Substitutions in an antibody Fv against 4-amino-4-deoxychorismate lyase

The target is 4-amino-4-deoxychorismate lyase from a member of the Cytophagales, possibly one domain of it; the enzyme helps make para-aminobenzoate, a folate precursor. The binder is an antibody Fv, one heavy and one light variable domain. Every structure and every outcome described here is computed; none has been measured in a laboratory. Residues are numbered sequentially along each chain as shown, not by an antibody numbering scheme.

Target sequence: MSQLIETIRVQKGEFYHLSYHEQRMQRVWKGLFNISPPWSLQEVLSKTSVPLNGLYKCRLTYDTKVKDVAFEPYEPRRVGSLKMIYNDTISYDHKFKDRTVLNELFSQRGDKDDVLIIKNKLVTDTSYANILFRKGSEWFTPSSCLLQGTTRQRLIDEKKIKVEEISVDMITSFESFRIINSMLLDEAPEITVGHIIN

Starting design: VH: QVQLQESGPGLVEPSGTLSLTCAVSGGSISGRYEWTWVRQTPGTGLEWIGEILNEELPYYNPSLKSRVTISVDKSKNQFSLKLSSVIAADTAAYYCARINGIVYRIDYWGQGTLVTVSS VL: DIQMTQSPSSLSASVGDRVSITCRASQNIEHYLNWYQQKPGKAPKLLINAAKKRPSGVPSRVSGSGSGTDFTLTISSLQSEDFATYYCQQDEDDPWTFGQGTKVEIK

Here is the predicted structure of the unmutated complex.
Amino acid sequence: MSQLIETIRVQKGEFYHLSYHEQRMQRVWKGLFNISPPWSLQEVLSKTSVPLNGLYKCRLTYDTKVKDVAFEPYEPRRVGSLKMIYNDTISYDHKFKDRTVLNELFSQRGDKDDVLIIKNKLVTDTSYANILFRKGSEWFTPSSCLLQGTTRQRLIDEKKIKVEEISVDMITSFESFRIINSMLLDEAPEITVGHIIN
Amino acid sequence: QVQLQESGPGLVEPSGTLSLTCAVSGGSISGRYEWTWVRQTPGTGLEWIGEILNEELPYYNPSLKSRVTISVDKSKNQFSLKLSSVIAADTAAYYCARINGIVYRIDYWGQGTLVTVSS
Amino acid sequence: DIQMTQSPSSLSASVGDRVSITCRASQNIEHYLNWYQQKPGKAPKLLINAAKKRPSGVPSRVSGSGSGTDFTLTISSLQSEDFATYYCQQDEDDPWTFGQGTKVEIK
């Protein structure tokens, strides 16, 4: 049975955006187990000793059972450059604990900070984040993302970003990019698209 | 308090079907728990047979999968084990149990029932 | 299947003794290891989960250690109620598998 991960931001003892993590879990349960989850994140997390000071990554590992809840101090890592990597066969529709395929692509980054995965000529994700592109005052995210990230969905719902089909050829028509995930939220630096390297 | 009690025939003929029922009291069988069967023999020790989640999603030990069925009878608040084509090696104490998926452990066991496959 | 090997198969000990039981997994199971105690005619009872965690009601003299492939259950000062058979069990992957047991007998 495949194991899944939820990575939840914890700051000063507070869990961030739990409803979006609940929604992603419901998609996993419907897609992989064909039933609704029998427990909630709130129930699971209420039984943990939450670190009250600082910034932590809460990692929930689960299949039909909660396998582990771990808290790790989180220090944001800066990503300022991306290496484009082409892969037409990758699939990562759920946040699986097994990241072998993503780790193999990440290892091809060379001297860049991460990879930008291109599938069937369309922009998808980095190895661990969704991506946003800016044109003027507007922000866009690829419709062809590999993983439906919780921050991605929240920003769509808040009408802060627009979903668009973004081909590899369109990258230079944007001014900048920003990576997003549950830990970075939308707070990562804005980087010019010239730092996305073929 | 949740209590679990196995019942069924203690003697089964070779090639027959072992059929056990676990009655659940002090709680509902429907909902968020998994319901499991474990057996114990002097020769093989403890062996997980399988489990069922939400009366719909069974998982079986591959060694027994071709012969085993676990099912839920929600109206009687019971779950059951059927093991077909039994042999002498299926002689064991059979336990039903509940798995709490939130804390990832068995939290209630039945008392166990001995089933003998007569030769 | 993940094979679980316990050592020793049996031991004799007296009240007050310190005993250790080891369990080796055939592959890395991280911390996904449980220890059970079973007395004659009774169902197994969970003593340790996640290699080291002691459920409420389990006395502090019982402890677990290890990770990866090698695990140890230790009872620091045996009491009369500790004479039983002990099993390790992995829950990292299906099927769940158990060690063959260690019988702790009164000397």

The target site mixes greasy and charged surface. Helices supply Trp29, Phe33, Glu43, Val44 and Lys47, strands supply Thr61, Lys67 and Asp68, and loops supply Met1, Gln3, the run from Ile35 to Trp39, Thr64 to Val66, and Lys97. Lysines are prominent, so much of the surface is positively charged.

In the starting design's modelled interface, the heavy chain does most of the work. Heavy Arg32 pairs with target Glu43, while heavy Glu34 and Glu51 both form salt bridges with target Lys65. Heavy Leu53 and Leu57 cover the greasy patch around target Ile35, and heavy Ile102 sits among target Trp39, Glu43, Val44 and Lys47. The light chain reaches target Gln3, Lys65, Lys67 and Lys97.

1. The first design carries heavy Y104R, in CDR-H3. The tyrosine packs against target Lys65 and Lys67 and hydrogen-bonds to Lys67. With arginine there, the design is a much poorer predicted binder, and the starting design remains the current lead. The model finds no placement for the arginine that it trusts, so there are no new contacts to describe. A likely reason is charge: the substitution brings a positive side chain to a spot already lined by two lysines.

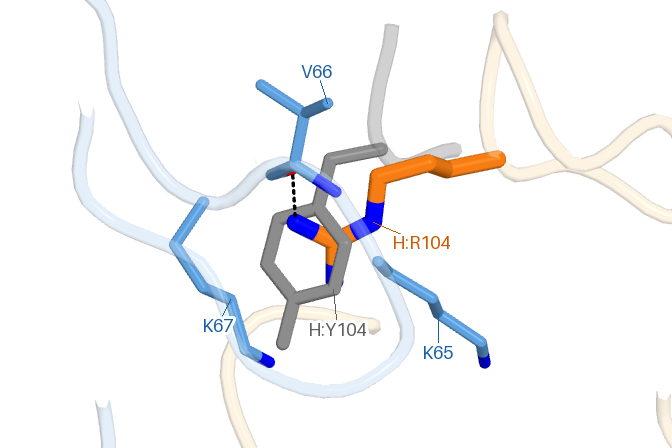
Heavy Y104R in close-up, old side chain gray and new one orange, with target Lys65, Val66 and Lys67 in blue. Throughout, dashed lines are the polar contacts of just the one model drawn; some don't hold up in repeat predictions, and the text doesn't count them.

2. Next comes light H31K, in CDR-L1. The histidine makes only slight contact with target Asp68. The substitution is predicted to be harmless but no improvement, so the lead does not change. The new lysine does pack against Asp68 and forms a salt bridge with it, as opposite charges should. The contacts do not explain why this added pair brings no predicted benefit.

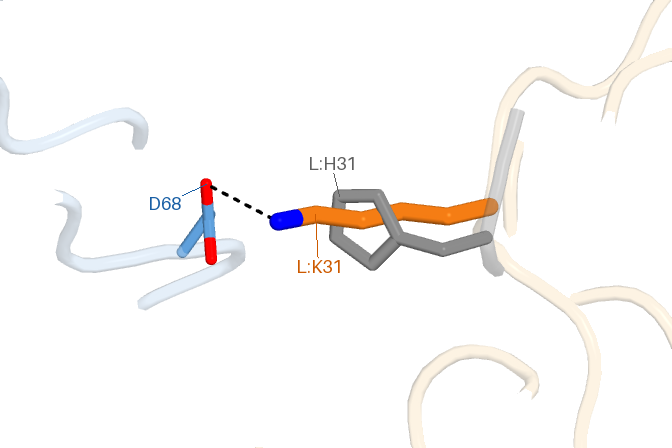
Light H31K in close-up, with target Asp68 drawn.

3. Two heavy-chain substitutions arrive together: G31R in CDR-H1 and Y104N in CDR-H3. Heavy Gly31 has no steady contact with the target, while heavy Tyr104 has the lysine contacts described above. The pair gives a much better predicted binder and becomes the current lead. The new Arg31 side chain hydrogen-bonds to the backbone of target Ser36, and Asn104 keeps its packing on Lys65 but not the hydrogen bond to Lys67. Elsewhere, light Tyr32 now packs on target Asp68 and light Glu92 pairs with Lys97, while heavy Arg32 no longer packs on Pro38 and light Trp96 no longer packs on Lys65. The long, polar arginine probably helps by reaching a backbone that glycine cannot, but the two changes were not separated, so neither can claim the gain.

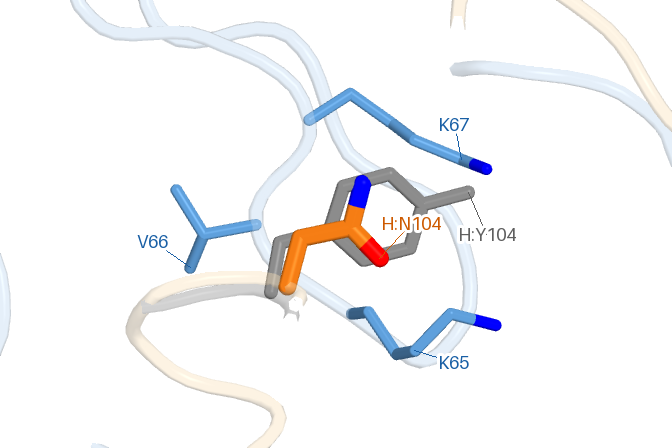
Heavy Y104N in close-up, with target Lys65, Val66 and Lys67 drawn.

4. Heavy L57P alters CDR-H2, where the leucine packs on target Phe33 and Ile35. This design is a poorer predicted binder than the current lead, which stays in place. The proline only grazes target Asn34. Heavy Glu56 gains a hydrogen bond to Ser36, but heavy Leu53 stops packing on Trp29 and light Glu92 loses its salt bridge with Lys97. Proline is smaller and more rigid than leucine, which probably leaves the greasy patch less well covered.

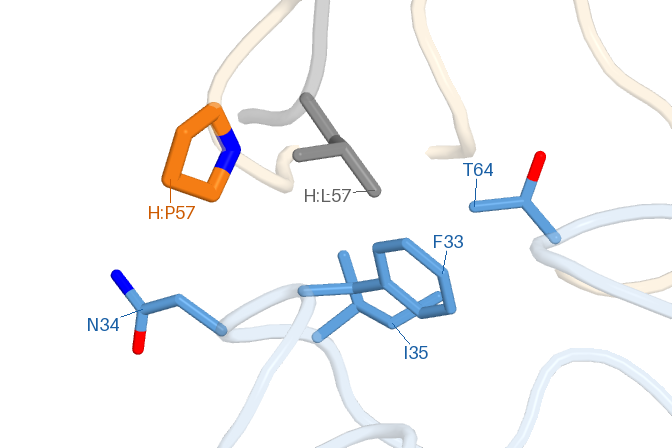
Heavy L57P in close-up, with target Phe33, Asn34, Ile35 and Thr64 drawn.

5. Heavy I102Y falls in CDR-H3, at the isoleucine that packs among target Trp39, Glu43, Val44 and Lys47. The tyrosine is predicted to be very harmful, and the lead is kept. No reliable placement emerges for the new side chain, so its contacts are unknown. Tyrosine is larger than isoleucine and carries a polar hydroxyl, and one or both may be hard to fit where a compact greasy residue sat.

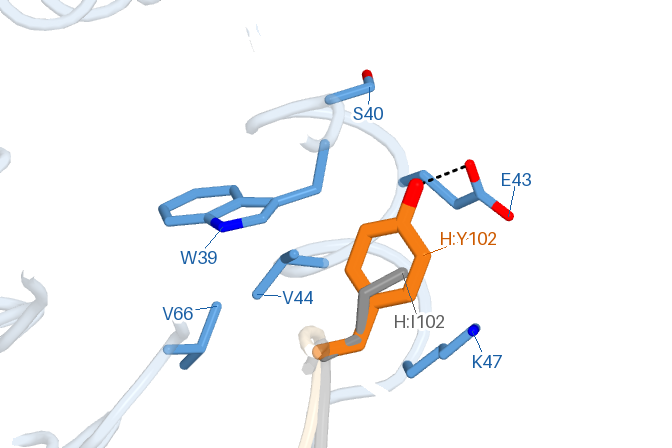
Heavy I102Y in close-up, with target Trp39, Ser40, Glu43, Val44, Lys47 and Val66 drawn.

6. Heavy G101F changes the neighboring CDR-H3 residue, a glycine whose backbone hydrogen-bonds to the backbone of target Val66. Placing phenylalanine here makes a far poorer predicted binder, so the current lead stands. Again the model does not settle on a pose. The likeliest problem is size, since a large aromatic ring replaces a residue with no side chain at all.

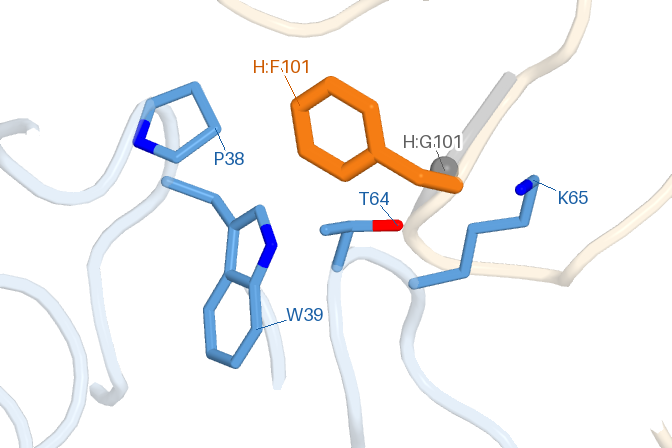
Heavy G101F in close-up, with target Pro38, Trp39, Thr64 and Lys65 drawn.

7. Heavy E34A removes a charged side chain from CDR-H1. The glutamate hydrogen-bonds to target Thr64 and both packs on and pairs with Lys65. Despite those contacts, the loss is predicted to be harmless, and the lead is unchanged. Alanine has no steady contact with the target. Around it, heavy Asn54 begins to pack on Ile35 and light Trp96 on Lys65, while heavy Glu56 loses its packing on Ile35 and light Glu92 its salt bridge with Lys97. Heavy Glu51 still pairs with Lys65, which may be why one acid can be spared.

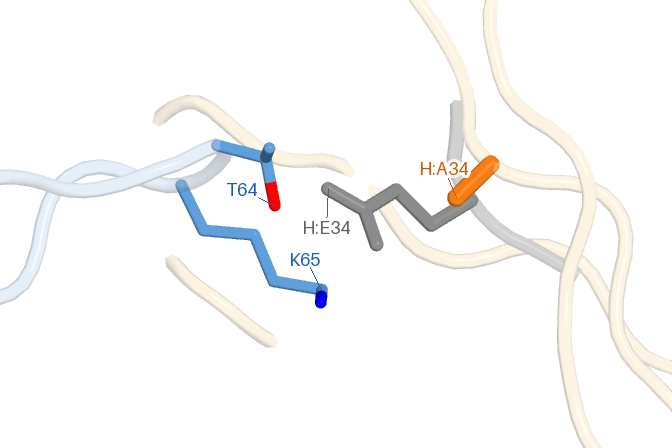
Heavy E34A in close-up, with target Thr64 and Lys65 drawn.

8. This design combines heavy R32F and light Y32F, one in CDR-H1 and the other in CDR-L1. Heavy Arg32 forms a salt bridge with target Glu43; light Tyr32 packs on Asp68. Together the substitutions give a much poorer predicted binder, and neither is carried forward. Neither phenylalanine has a dependable modelled position. The heavy-chain change removes the positive charge that answers Glu43, whereas the light-chain change removes only a hydroxyl, so the lost charge is the more plausible cause. The combined test cannot prove it.

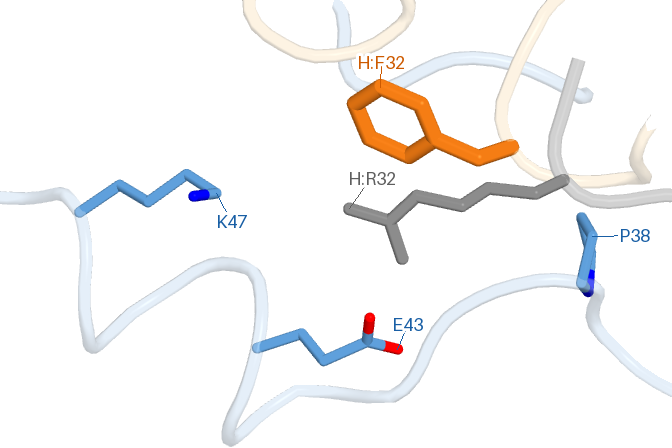
Heavy R32F in close-up, the variant laid onto the earlier design's pose, with target Pro38, Glu43 and Lys47 drawn.

9. Heavy E51W in CDR-H2 is paired with heavy G101D in CDR-H3. Glu51 forms a salt bridge with target Lys65, and Gly101 has its backbone hydrogen bond to Val66. The combination is predicted to bind about as well as the current lead, which is retained. Trp51 packs on Lys65 in place of the salt bridge; Asp101 also packs there and keeps the backbone bond, and light Trp96 regains contact with the same lysine. The new packing may make up for the lost charge pair, though either substitution could be masking the other's effect.

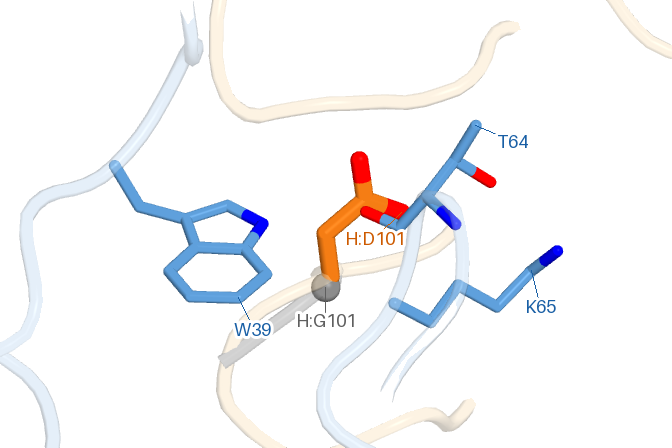
Heavy G101D in close-up, with target Trp39, Thr64 and Lys65 drawn.

10. Heavy G101L returns to the same glycine, with its backbone bond to target Val66, and tries leucine. It is a better predicted binder and becomes the current lead. Leucine keeps the backbone bond and packs on Trp39 and Lys65. Some CDR-H2 packing is lost: heavy Leu53 on Trp29, Glu56 on Ile35 and Leu57 on Phe33. The added greasy contact probably outweighs those losses, with a side chain less bulky than phenylalanine's.

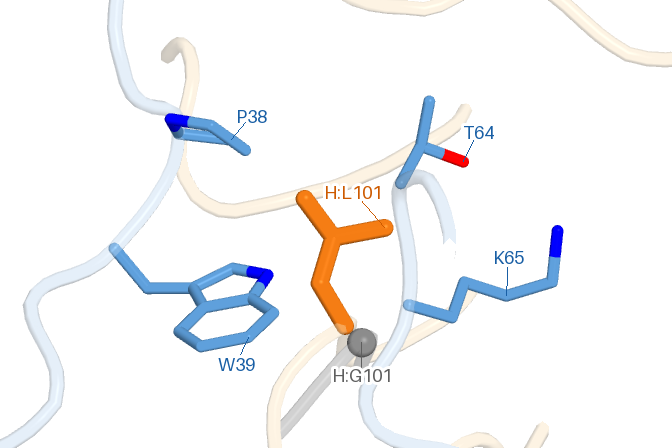
Heavy G101L in close-up, with target Pro38, Trp39, Thr64 and Lys65 drawn.

11. Light Y32D replaces the CDR-L1 tyrosine, which packs on target Lys67 and Asp68. Predicted binding is essentially unchanged, so the lead stays as it is. The aspartate makes no steady contact, and light Glu92 loses both its backbone hydrogen bond to Gln3 and its salt bridge with Lys97. Meanwhile, heavy Arg31 packs on Ser36 and hydrogen-bonds to the backbones of Ser36 and Pro37. Those heavy-chain gains may offset the light-chain losses.

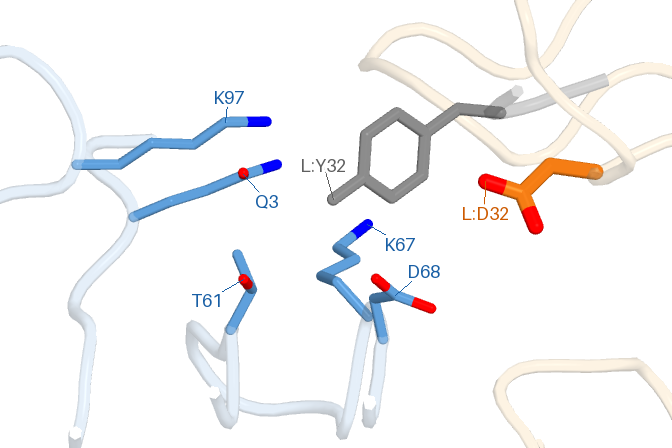
Light Y32D in close-up, with target Gln3, Thr61, Lys67, Asp68 and Lys97 drawn.

12. Light E92D shortens an acid in CDR-L3. The glutamate forms a backbone hydrogen bond to target Gln3 and a salt bridge with Lys97. The change makes no real difference to the prediction, and the current lead is kept. Aspartate preserves the backbone bond but not the salt bridge, probably because its side chain is shorter. The Lys97 pair therefore seems to add little here.

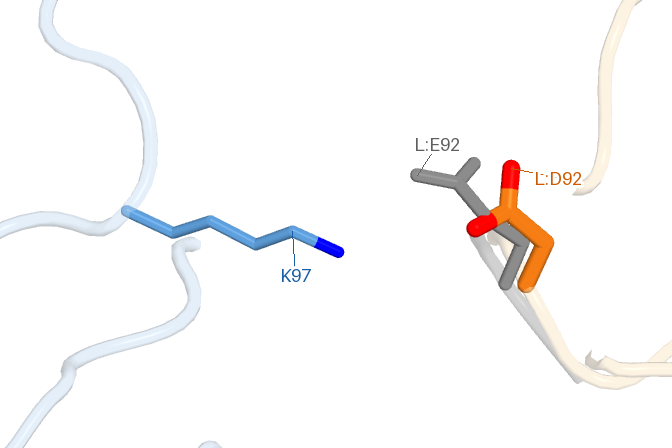
Light E92D in close-up, with target Lys97 drawn.

13. Heavy Y59F, in CDR-H2, takes a single hydroxyl from a tyrosine that has only marginal contact with target Met1. The result is a better predicted binder, and it becomes the current lead. Phe59 packs on Met1, Phe33 and Thr64. Heavy Leu53 regains Trp29 and heavy Leu57 regains Phe33, while light Tyr32 loses its packing on Asp68 and light Glu92 its salt bridge with Lys97. A ring without a polar group probably suits this largely greasy surface better.

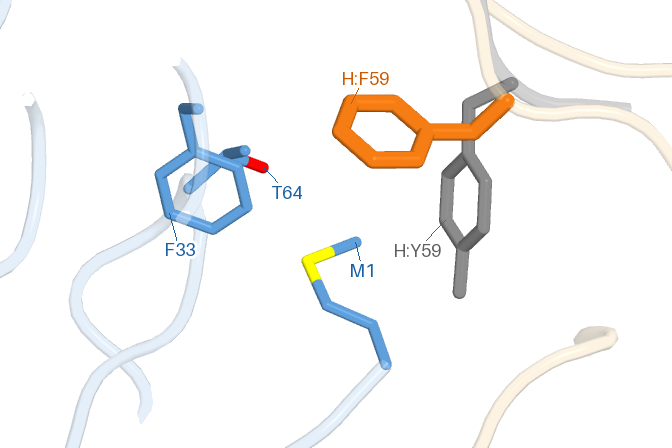
Heavy Y59F in close-up, with target Met1, Phe33 and Thr64 drawn.

14. Heavy N54L puts a greasy side chain at a CDR-H2 position where the asparagine only brushes target Ile35. Predicted binding stays level, and the lead is not replaced. The leucine touches Ile35 just as lightly, so extra greasiness appears to count for little without firm contact.

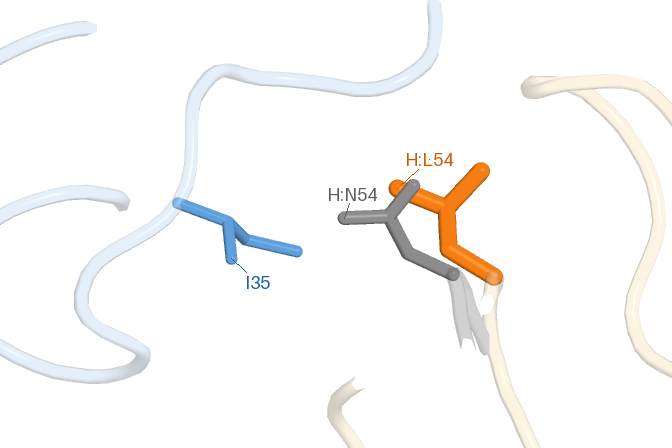
Heavy N54L in close-up, with target Ile35 drawn.

15. Heavy E34R revisits the CDR-H1 glutamate, which hydrogen-bonds to target Thr64 and pairs with Lys65. Reversing its charge is predicted to be severely harmful, and the current lead remains. Arg34 packs on Lys65 but places like charge beside it. Heavy Ile102 gains packing on Lys47, while heavy Phe59 loses Phe33 and heavy Ile99 loses Lys65. Repulsion between the two positive groups is the likely reason.

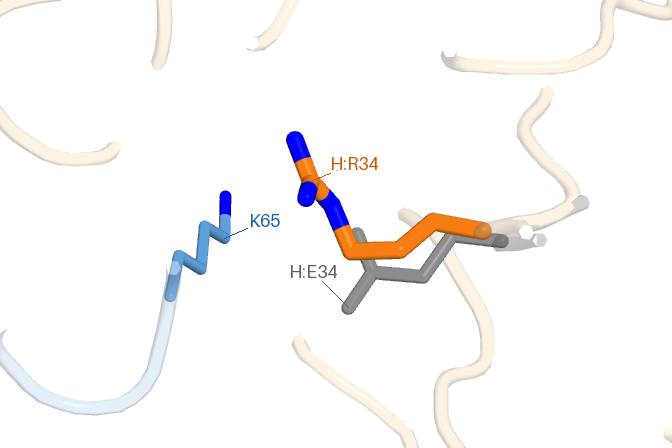
Heavy E34R in close-up, the old binder laid onto the new pose, with target Lys65 drawn.

The best design overall is therefore the one that carries heavy G31R, Y59F, G101L and Y104N. It is predicted to be a much better binder than the starting design, with a confidently modelled interface.

Final design: VH: QVQLQESGPGLVEPSGTLSLTCAVSGGSISRRYEWTWVRQTPGTGLEWIGEILNEELPFYNPSLKSRVTISVDKSKNQFSLKLSSVIAADTAAYYCARINLIVNRIDYWGQGTLVTVSS VL: DIQMTQSPSSLSASVGDRVSITCRASQNIEHYLNWYQQKPGKAPKLLINAAKKRPSGVPSRVSGSGSGTDFTLTISSLQSEDFATYYCQQDEDDPWTFGQGTKVEIK

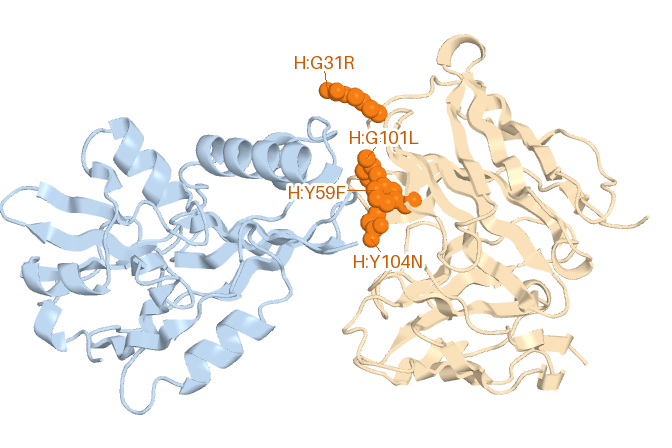
The whole final complex, target pale blue and binder pale orange, with the side chains that differ from the start shown as orange spheres.

What this target wants from a binder, as far as the predictions go, is a greasy heavy-chain surface framed by well-placed charges. In CDR-H2, they favor leucine over proline at heavy 57 and phenylalanine over tyrosine at heavy 59, where the side chains meet target Met1, Phe33 and Ile35. In CDR-H3, they favor keeping isoleucine over tyrosine at heavy 102, beside Trp39 and Val44. Heavy 101 does best with leucine, which adds packing while its backbone still bonds to Val66; phenylalanine is strongly disfavored, and aspartate was tolerated only in a combined test.

Charge matters most around target Lys65 and Lys67. Arginine at heavy 34 or heavy 104 is strongly disfavored. An acid at heavy 34 suits Lys65 but is not essential, since alanine is predicted to do as well. Asparagine at heavy 104 and arginine at heavy 31 belong to a large predicted gain, but their shares are unknown. Keeping arginine at heavy 32, opposite Glu43, is the cautious choice, because its loss was tested only alongside a light-chain change.

The light-chain positions tested singly look more forgiving: lysine at 31, aspartate at 32 and aspartate at 92 all leave the prediction about level. The broader lesson is that a new salt bridge or a lost one does not settle the outcome by itself. The predictions favor greasy side chains that fit the greasy patch, and no added positive charge beside the lysines.